# Nanobody mutations against a Bacillaceae sigma factor

The target is a Sigma-70 family RNA polymerase sigma factor from Bacillaceae.

Target sequence: MEDGKREVYMEEELQWINKVLSGNKQVYAQIINKYKDPLYATILRMTRNQQDAADLVQEAFIKVYHQLGKFDGKGSFSSWIYRVAINHCMDEFRKKRHKTIENEMR

Starting nanobody, numbered sequentially along the chain: QVQLVESGGGLVQAGGSLRLSCAASGITFSDYVMAWYRQDPGKQRALVARITQDGTTFYDDSVKGRFTISRDNAKNTVHLQMNSLKPEDTAVYYCNAYNYARGVSYWGQGTQVTVSS

Computed backbone of the complex, before any changes:
């Protein structure tokens, strides 16, 4: 049996990022699989609505995919991906707060 | 040995164009994210444009619509087409190669771009 995982100098996710940026887009599923549940839990606490949280998580991963090459390797990727996702949620909350005020005004 | 050699800098009047080129040797070029950085007098280097191994591009907001980064993996070159140049684009421009999986970064010696008004 092979024991090849001991040689990782960089986090495995940095290797995933490099493969995605090299055109192997199927590897992006590894990033999604690692982060989908913890992001959903965080966003669900913010929205208090399961469907809204699911939608926001999906939108966040689309945004992360398109911005992946902006991660410069400084600081943790975990911090970077959460920042992208949370910023997206906060922008959407501003839109919903505005719409709610309009609905209450009738 | 690894070398990144920039060319194409110079003096140009505002509104003009320049095309920077960077020739890479000593690396497997297609494995690297390539970028152009600039260094203003007295400041730190700042990202101008980046192009991933698969050709996806990213630009600093100040250059979007004016600059275009491109790469030719067959010739081991990366280019920065600089159009509608402004005096604030004056800086030393550096070619950069980075591979996330290896954590290795290489830099050229830089090429001066000077835009006069």

Every structure and every change in binding described here is a computational prediction, not a measurement.

## Y100E

Is Y100E predicted to improve or spoil the nanobody's binding to the target?

It tends to spoil it in the model. Y100, in the binder's CDR3, rests against the target's I17, N18, L21 and F71 and hydrogen bonds to the backbone of F71. With glutamate there, no reliable bound arrangement emerges. A flexible, charged side chain is probably a poor substitute for a hydrogen-bonding ring in this largely nonpolar patch. The starting design remains the current lead.

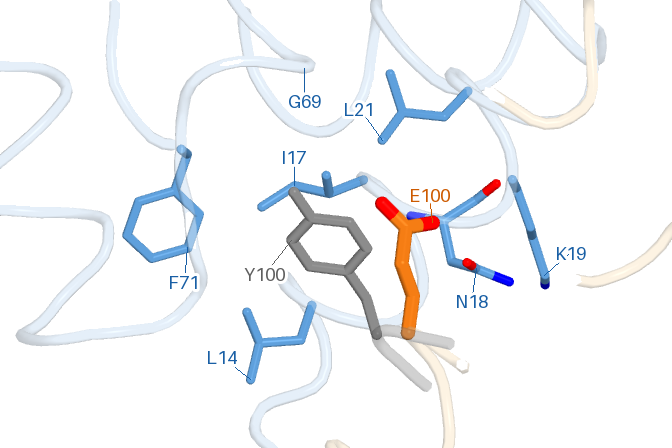
Y100E overlaid on the starting pose, with the old side chain gray, the new one orange and target residues, including I17, N18, L21 and F71, blue. The close-ups each come from a single predicted structure, whose polar contacts are dashed; a bond that most other predictions lack is treated as absent in the text.

## V33A

How would V33A change the binder's predicted engagement with the target?

It strengthens the modelled engagement, and this candidate becomes the current lead. The CDR1 valine only grazes the target's L21, and alanine has no lasting contact at all. The gains come elsewhere: binder Y37 hydrogen bonds to target D72, binder D54 hydrogen bonds to the backbone of target G23, and binder F58 reaches target L21. Trimming the valine may let its neighbors settle closer to the target.

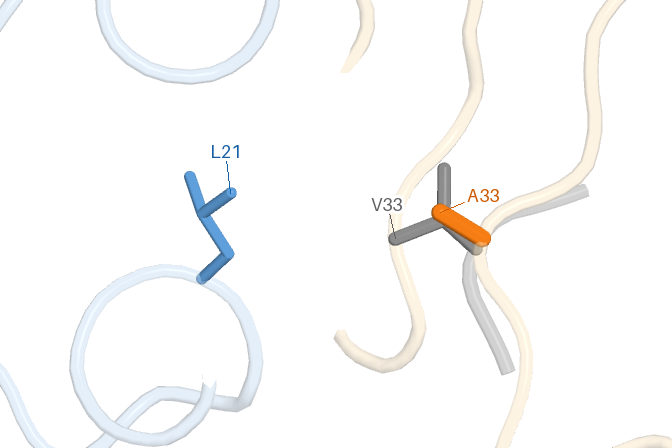
V33A beside the target's L21.

## T57P

How does T57P rate as a change to predicted binding?

It is most likely beneficial, and the proline is carried forward. Neither residue at this CDR2 position keeps in touch with the target. The only new feature is that binder K64 comes near target K70, a pairing of like charges, so the contacts do not explain the gain. Proline might steady the backbone next to the binder's F58.

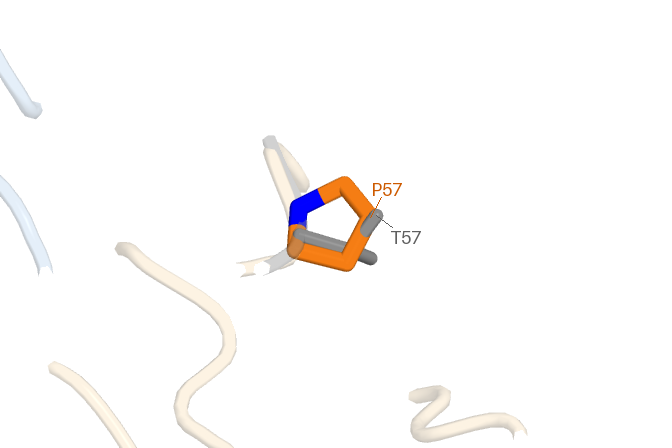
T57P, with no target residue near enough to be drawn.

## T52A

Should T52A be expected to help or hurt binding?

It is expected to hurt badly, so threonine stays. In CDR2, T52 touches the target's L21 and hydrogen bonds to its backbone. Alanine has no hydroxyl to offer, and the model cannot place this candidate on the target with confidence. The current lead may depend on that bond to seat the loop.

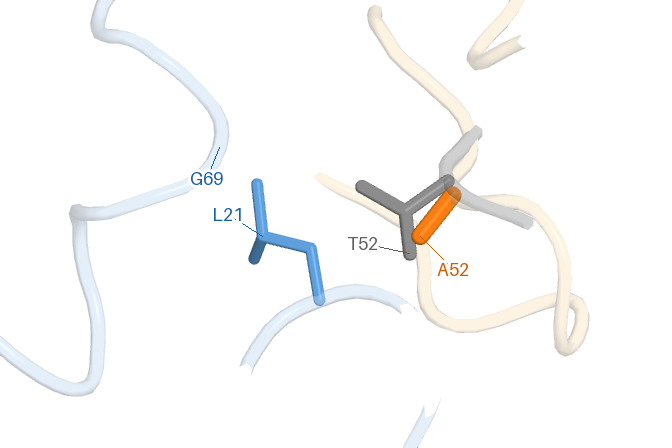
T52A overlaid on the earlier pose, near the target's L21 and G69.

## Y100F

What would Y100F do to the modelled engagement?

It weakens it sharply, and the mutation is dropped. In the current lead, Y100 lies against the target's I17, N18, L21 and F71 and hydrogen bonds to the backbones of both G69 and F71. Phenylalanine keeps the ring and lacks only the hydroxyl, yet the predicted complex becomes uncertain. This suggests that the hydroxyl anchors CDR3 and that nonpolar contact alone is insufficient.

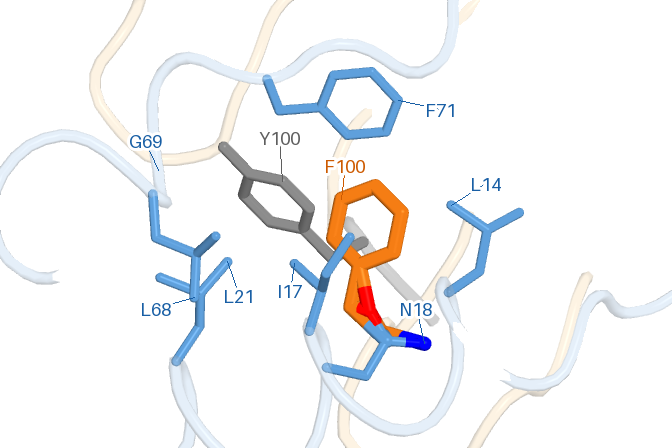
Y100F among target residues including I17, L21, G69 and F71.

## F58Y

What is the predicted verdict on F58Y?

It is probably beneficial, and the candidate takes over as the current lead. Both rings at this CDR2 position lie against the target's L21, H66, Q67 and G69. The added hydroxyl may suit the partly polar surface around H66 and Q67, but no new hydrogen bond appears, and the unchanged contacts leave the gain unexplained.

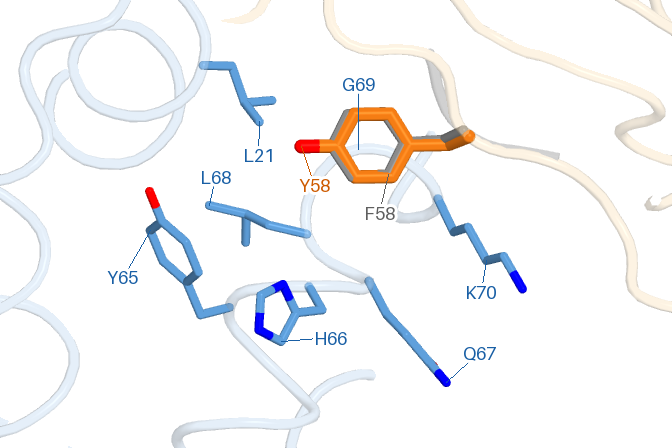
F58Y with the target's L21 and the stretch from Y65 to K70.

## Y58W

Does Y58W tend to improve or spoil binding in the model?

It spoils predicted binding severely, and tyrosine is kept. The binder's Y58 spans the target's L21, H66, Q67 and G69, whereas the tryptophan candidate finds no dependable placement. Tryptophan is also aromatic, but its fused rings may be too wide for a site that accepts phenylalanine and tyrosine.

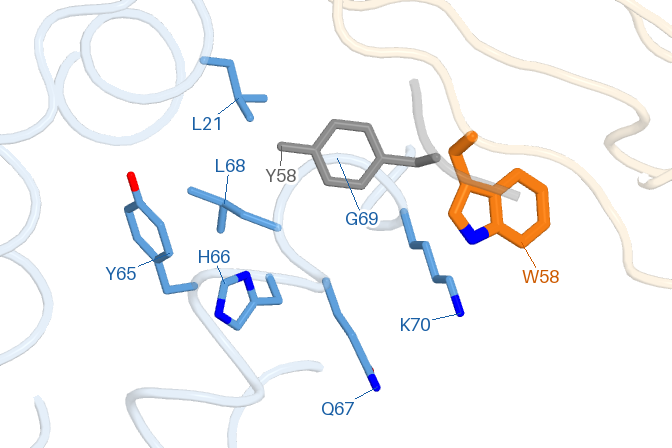
Y58W near the target's L21, H66, Q67 and G69.

## T52A/Y98F

How would T52A and Y98F together alter the computed engagement?

They strengthen it in the model, and both enter the current lead. Binder A52 gives up the hydrogen bond to target L21 but still touches that residue. In CDR3, Y98 contacts target D72, while F98 reaches both D72 and G73. The binder's R50 also gains contact with target G69, and its D54 with target L21.

These added contacts may offset the lost bond, but neither mutation can take the credit alone. T52A by itself fared very poorly earlier, so its effect seems to depend on the surroundings, which now include both Y58 and F98.

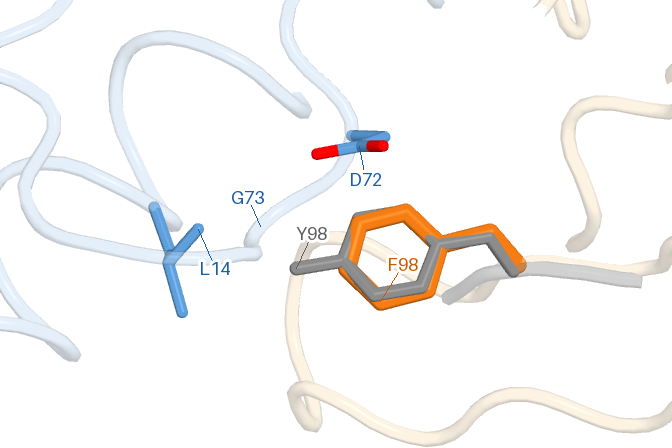
Y98F, one of the paired mutations, with the target's L14, D72 and G73.

## Y58N/Y100T

How should Y58N/Y100T be rated for predicted binding?

It is most likely very harmful, and neither mutation is kept. Binder Y58 now covers the target's L21 and H66 through G69, while binder Y100 contacts I17, N18, L21 and F71 and bonds to the G69 and F71 backbones. Replacing both with short polar residues leaves no convincing complex. Losing two broad rings is a plausible cause, though this candidate cannot divide the blame.

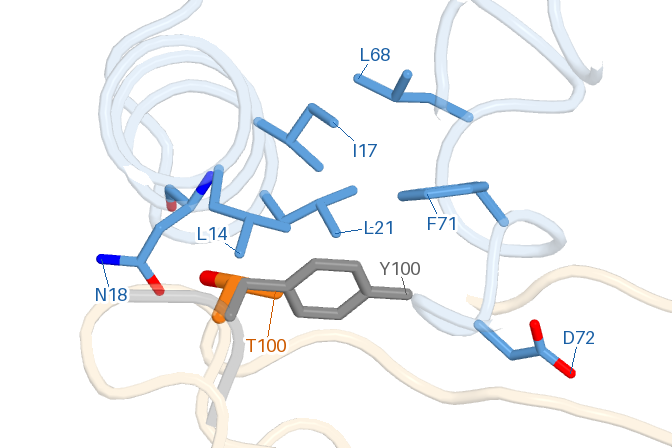
Y100T, one of the paired mutations, overlaid on the earlier pose near the target's I17, N18, L21 and F71.

## Y58N

On its own, does Y58N tend to improve or spoil the predicted hold on the target?

It spoils it badly in the model, and is set aside. Even with binder Y100 intact, no trustworthy binding position emerges. Asparagine can form hydrogen bonds, but it probably cannot cover the target's L21 and H66 through G69 as tyrosine does. Because this mutation is so damaging alone, the preceding pair says little about Y100T.

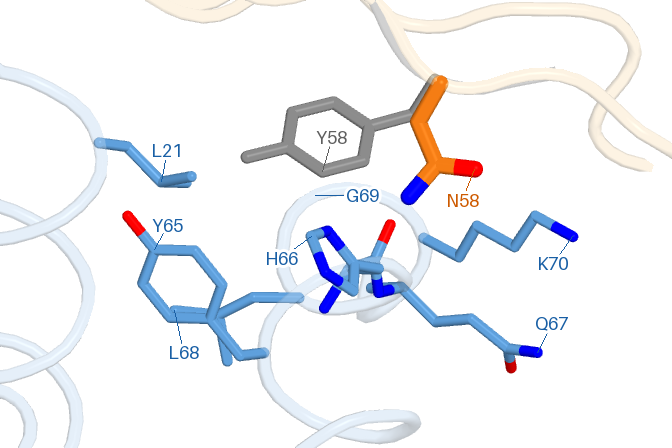
Y58N overlaid on the earlier pose, beside the target's L21 and Y65 through K70.

## Y58L

How would the modelled engagement respond to Y58L?

It weakens greatly in the prediction, so the current lead stands. Leucine touches only the target's G69 and K70, giving up tyrosine's contacts with L21, H66, Q67 and L68. The damage also spreads: binder Y37 loses its hydrogen bond to target D72, and target K70 loses both a backbone hydrogen bond with binder Y59 and a salt bridge with binder D61. A flat ring seems to hold this side of the interface in a way that a branched nonpolar side chain cannot.

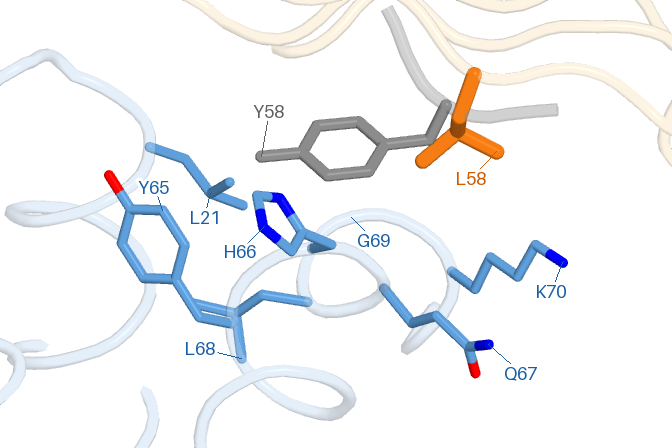
Y58L with target residues including L21, G69 and K70.

## A101T

Where does A101T stand as a change to computed binding?

It is likely harmful, and alanine stays. In CDR3, A101 makes a backbone hydrogen bond to the target's Q15 and nestles against N18. Threonine trades these for a hydrogen bond to N18, and binder R50 loses its close fit against target G69. The branched side chain may nudge the loop away from the target helix, costing more than the new bond returns.

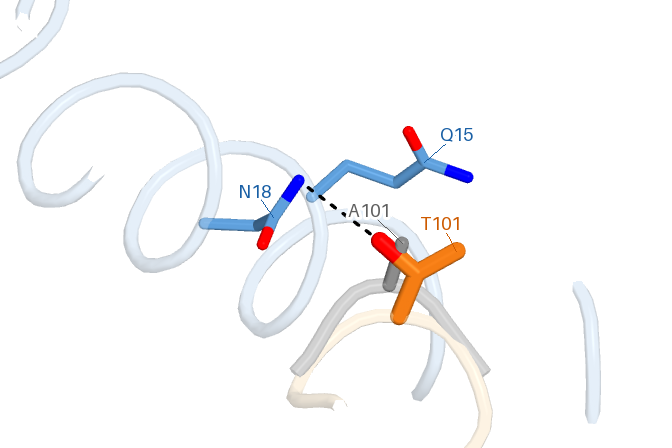
A101T next to the target's Q15 and N18.

## Y58D

Would Y58D improve or spoil the predicted binding?

It spoils it heavily in the model and is not adopted. Tyrosine's contacts with the target's L21 and H66 through G69 give way to an uncertain complex. Although the target's positively charged K70 is nearby, aspartate probably offers too little surface, and its charge would be costly to bury beside L21.

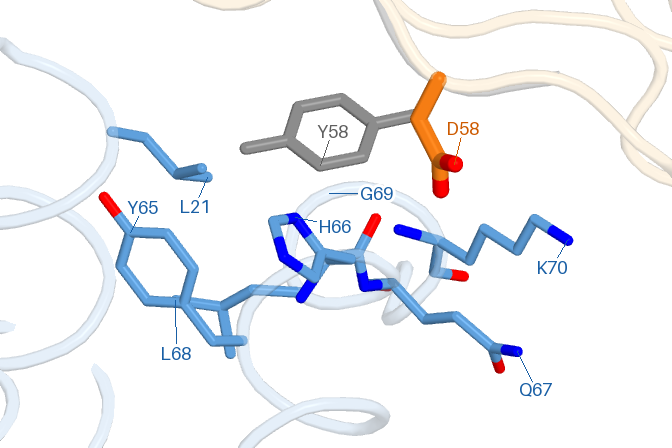
Y58D overlaid on the earlier pose, near the target's L21, H66, Q67, G69 and K70.

## D54L

What effect is D54L expected to have on engagement?

It is expected to weaken it markedly, so aspartate remains. This CDR2 residue fits against the target's L21, S22 and G23, where a helix ends. It makes a backbone-to-backbone hydrogen bond with L21, another hydrogen bond to the G23 backbone, and a salt bridge with K25. Leucine retains only the S22 contact, and binder R50 loses its snug contact with target G69. The site appears to need a short acidic group that can satisfy both the exposed backbone and the lysine.

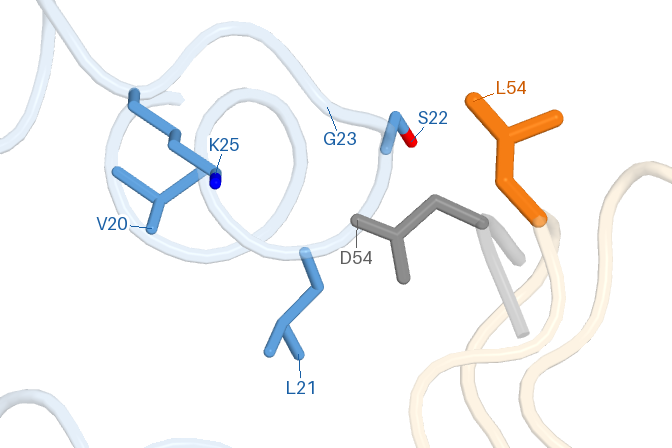
D54L with the target's V20, L21, S22, G23 and K25.

## Q53D

How does the model rate Q53D for binding?

It is most likely harmful, and by a wide margin, so the current lead is unchanged. In CDR2, Q53 hydrogen bonds to the target's N18 and leans on L21 and S22. With aspartate, the binder has no well-defined place on the target. The shorter side chain may fall short of N18, and it puts a second negative charge beside the binder's D54.

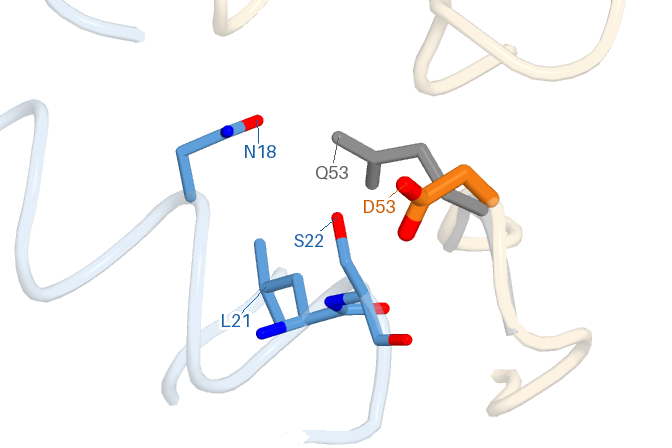
Q53D overlaid on the earlier pose, with the target's N18, L21 and S22.

## Y58M

Is Y58M likely to aid or impair modelled binding?

It impairs it severely in the prediction and is discarded. Methionine is long and nonpolar, yet no credible complex forms when it replaces the tyrosine lying across the target's L21 and H66 through G69. Together with the leucine result, this points to a need for a rigid, flat shape.

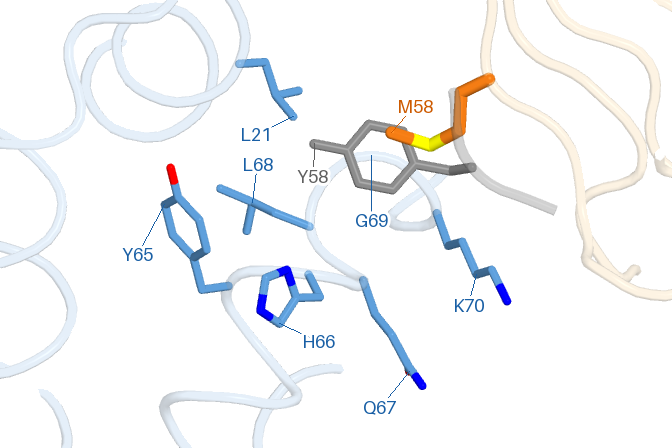
Y58M overlaid on the earlier pose, beside the target's L21 and Y65 through K70.

## Y58W alongside A52 and F98

How would Y58W change predicted engagement now that the binder carries A52 and F98?

It again weakens the modelled engagement greatly, and tyrosine stays. The contacts with the target's L21 and H66 through G69 are replaced by an unreliable placement. The smaller residue at binder position 52 does not appear to make room for the larger ring system.

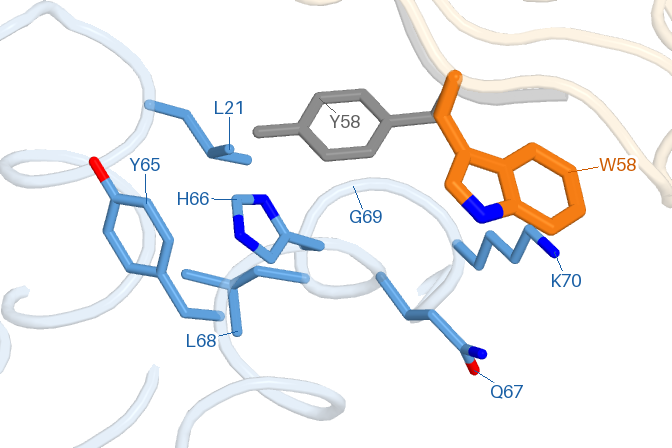
Y58W overlaid on the earlier pose, near the target's L21, H66, Q67, L68 and G69.

## A52Y

How does A52Y rate for expected binding?

It is most likely very harmful, and alanine is retained. Binder A52 sits directly against the target's L21, and with tyrosine the model cannot settle on a bound arrangement. Threonine and alanine have each served here in some lead, so a large ring probably crowds a tight space.

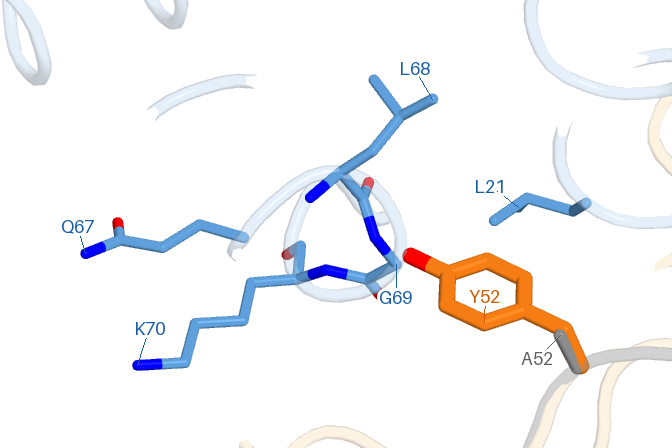
A52Y overlaid on the earlier pose, with the target's L21 and Q67 through K70.

## What does this target want from a binder?

The best design carries V33A/T52A/T57P/F58Y/Y98F. It is predicted to bind far better than the starting nanobody, and its interface is modelled with confidence.

Final sequence: QVQLVESGGGLVQAGGSLRLSCAASGITFSDYAMAWYRQDPGKQRALVARIAQDGTPYYDDSVKGRFTISRDNAKNTVHLQMNSLKPEDTAVYYCNAFNYARGVSYWGQGTQVTVSS

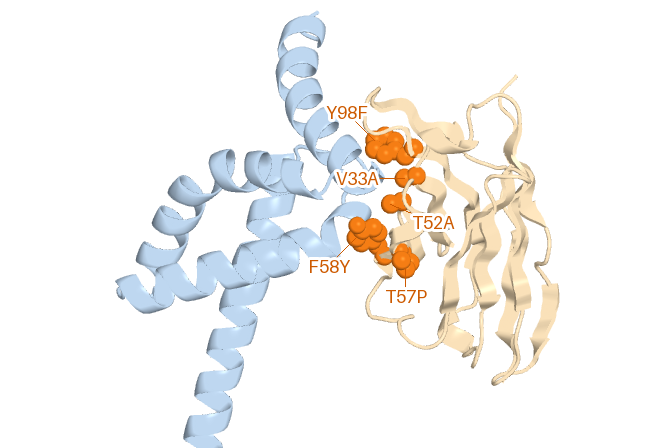
The whole final complex, with the target pale blue, the binder pale orange and the side chains that differ from the start as orange spheres.

The predictions favor a binder that surrounds the target's L21 and grips the stretch from H66 to G73. Two binder tyrosines are central. Position 100 appears to need a hydroxyl-bearing ring that can lie against the target's I17 and L21 and bond to the G69 and F71 backbones. Position 58 favors a single aromatic ring, with tyrosine ahead of phenylalanine.

In CDR2, the predictions favor glutamine at 53 for the target's N18, and aspartate at 54 for its G23 backbone and K25. Small side chains suit binder positions 33, 52 and 101, although alanine at 52 succeeds only in the design that also has Y58 and F98. Proline at 57 is predicted to help without touching the target. The binder's R50, Y37 and D61 add polar links to the target's G69, D72 and K70 respectively, but none is tested by mutation.

The predictions argue against removing the hydroxyl or adding a negative charge at binder position 100, and against tryptophan or nonaromatic residues at 58. They also disfavor extra bulk at 52 or 101, a short acid at 53, and a nonpolar replacement for the acid at 54.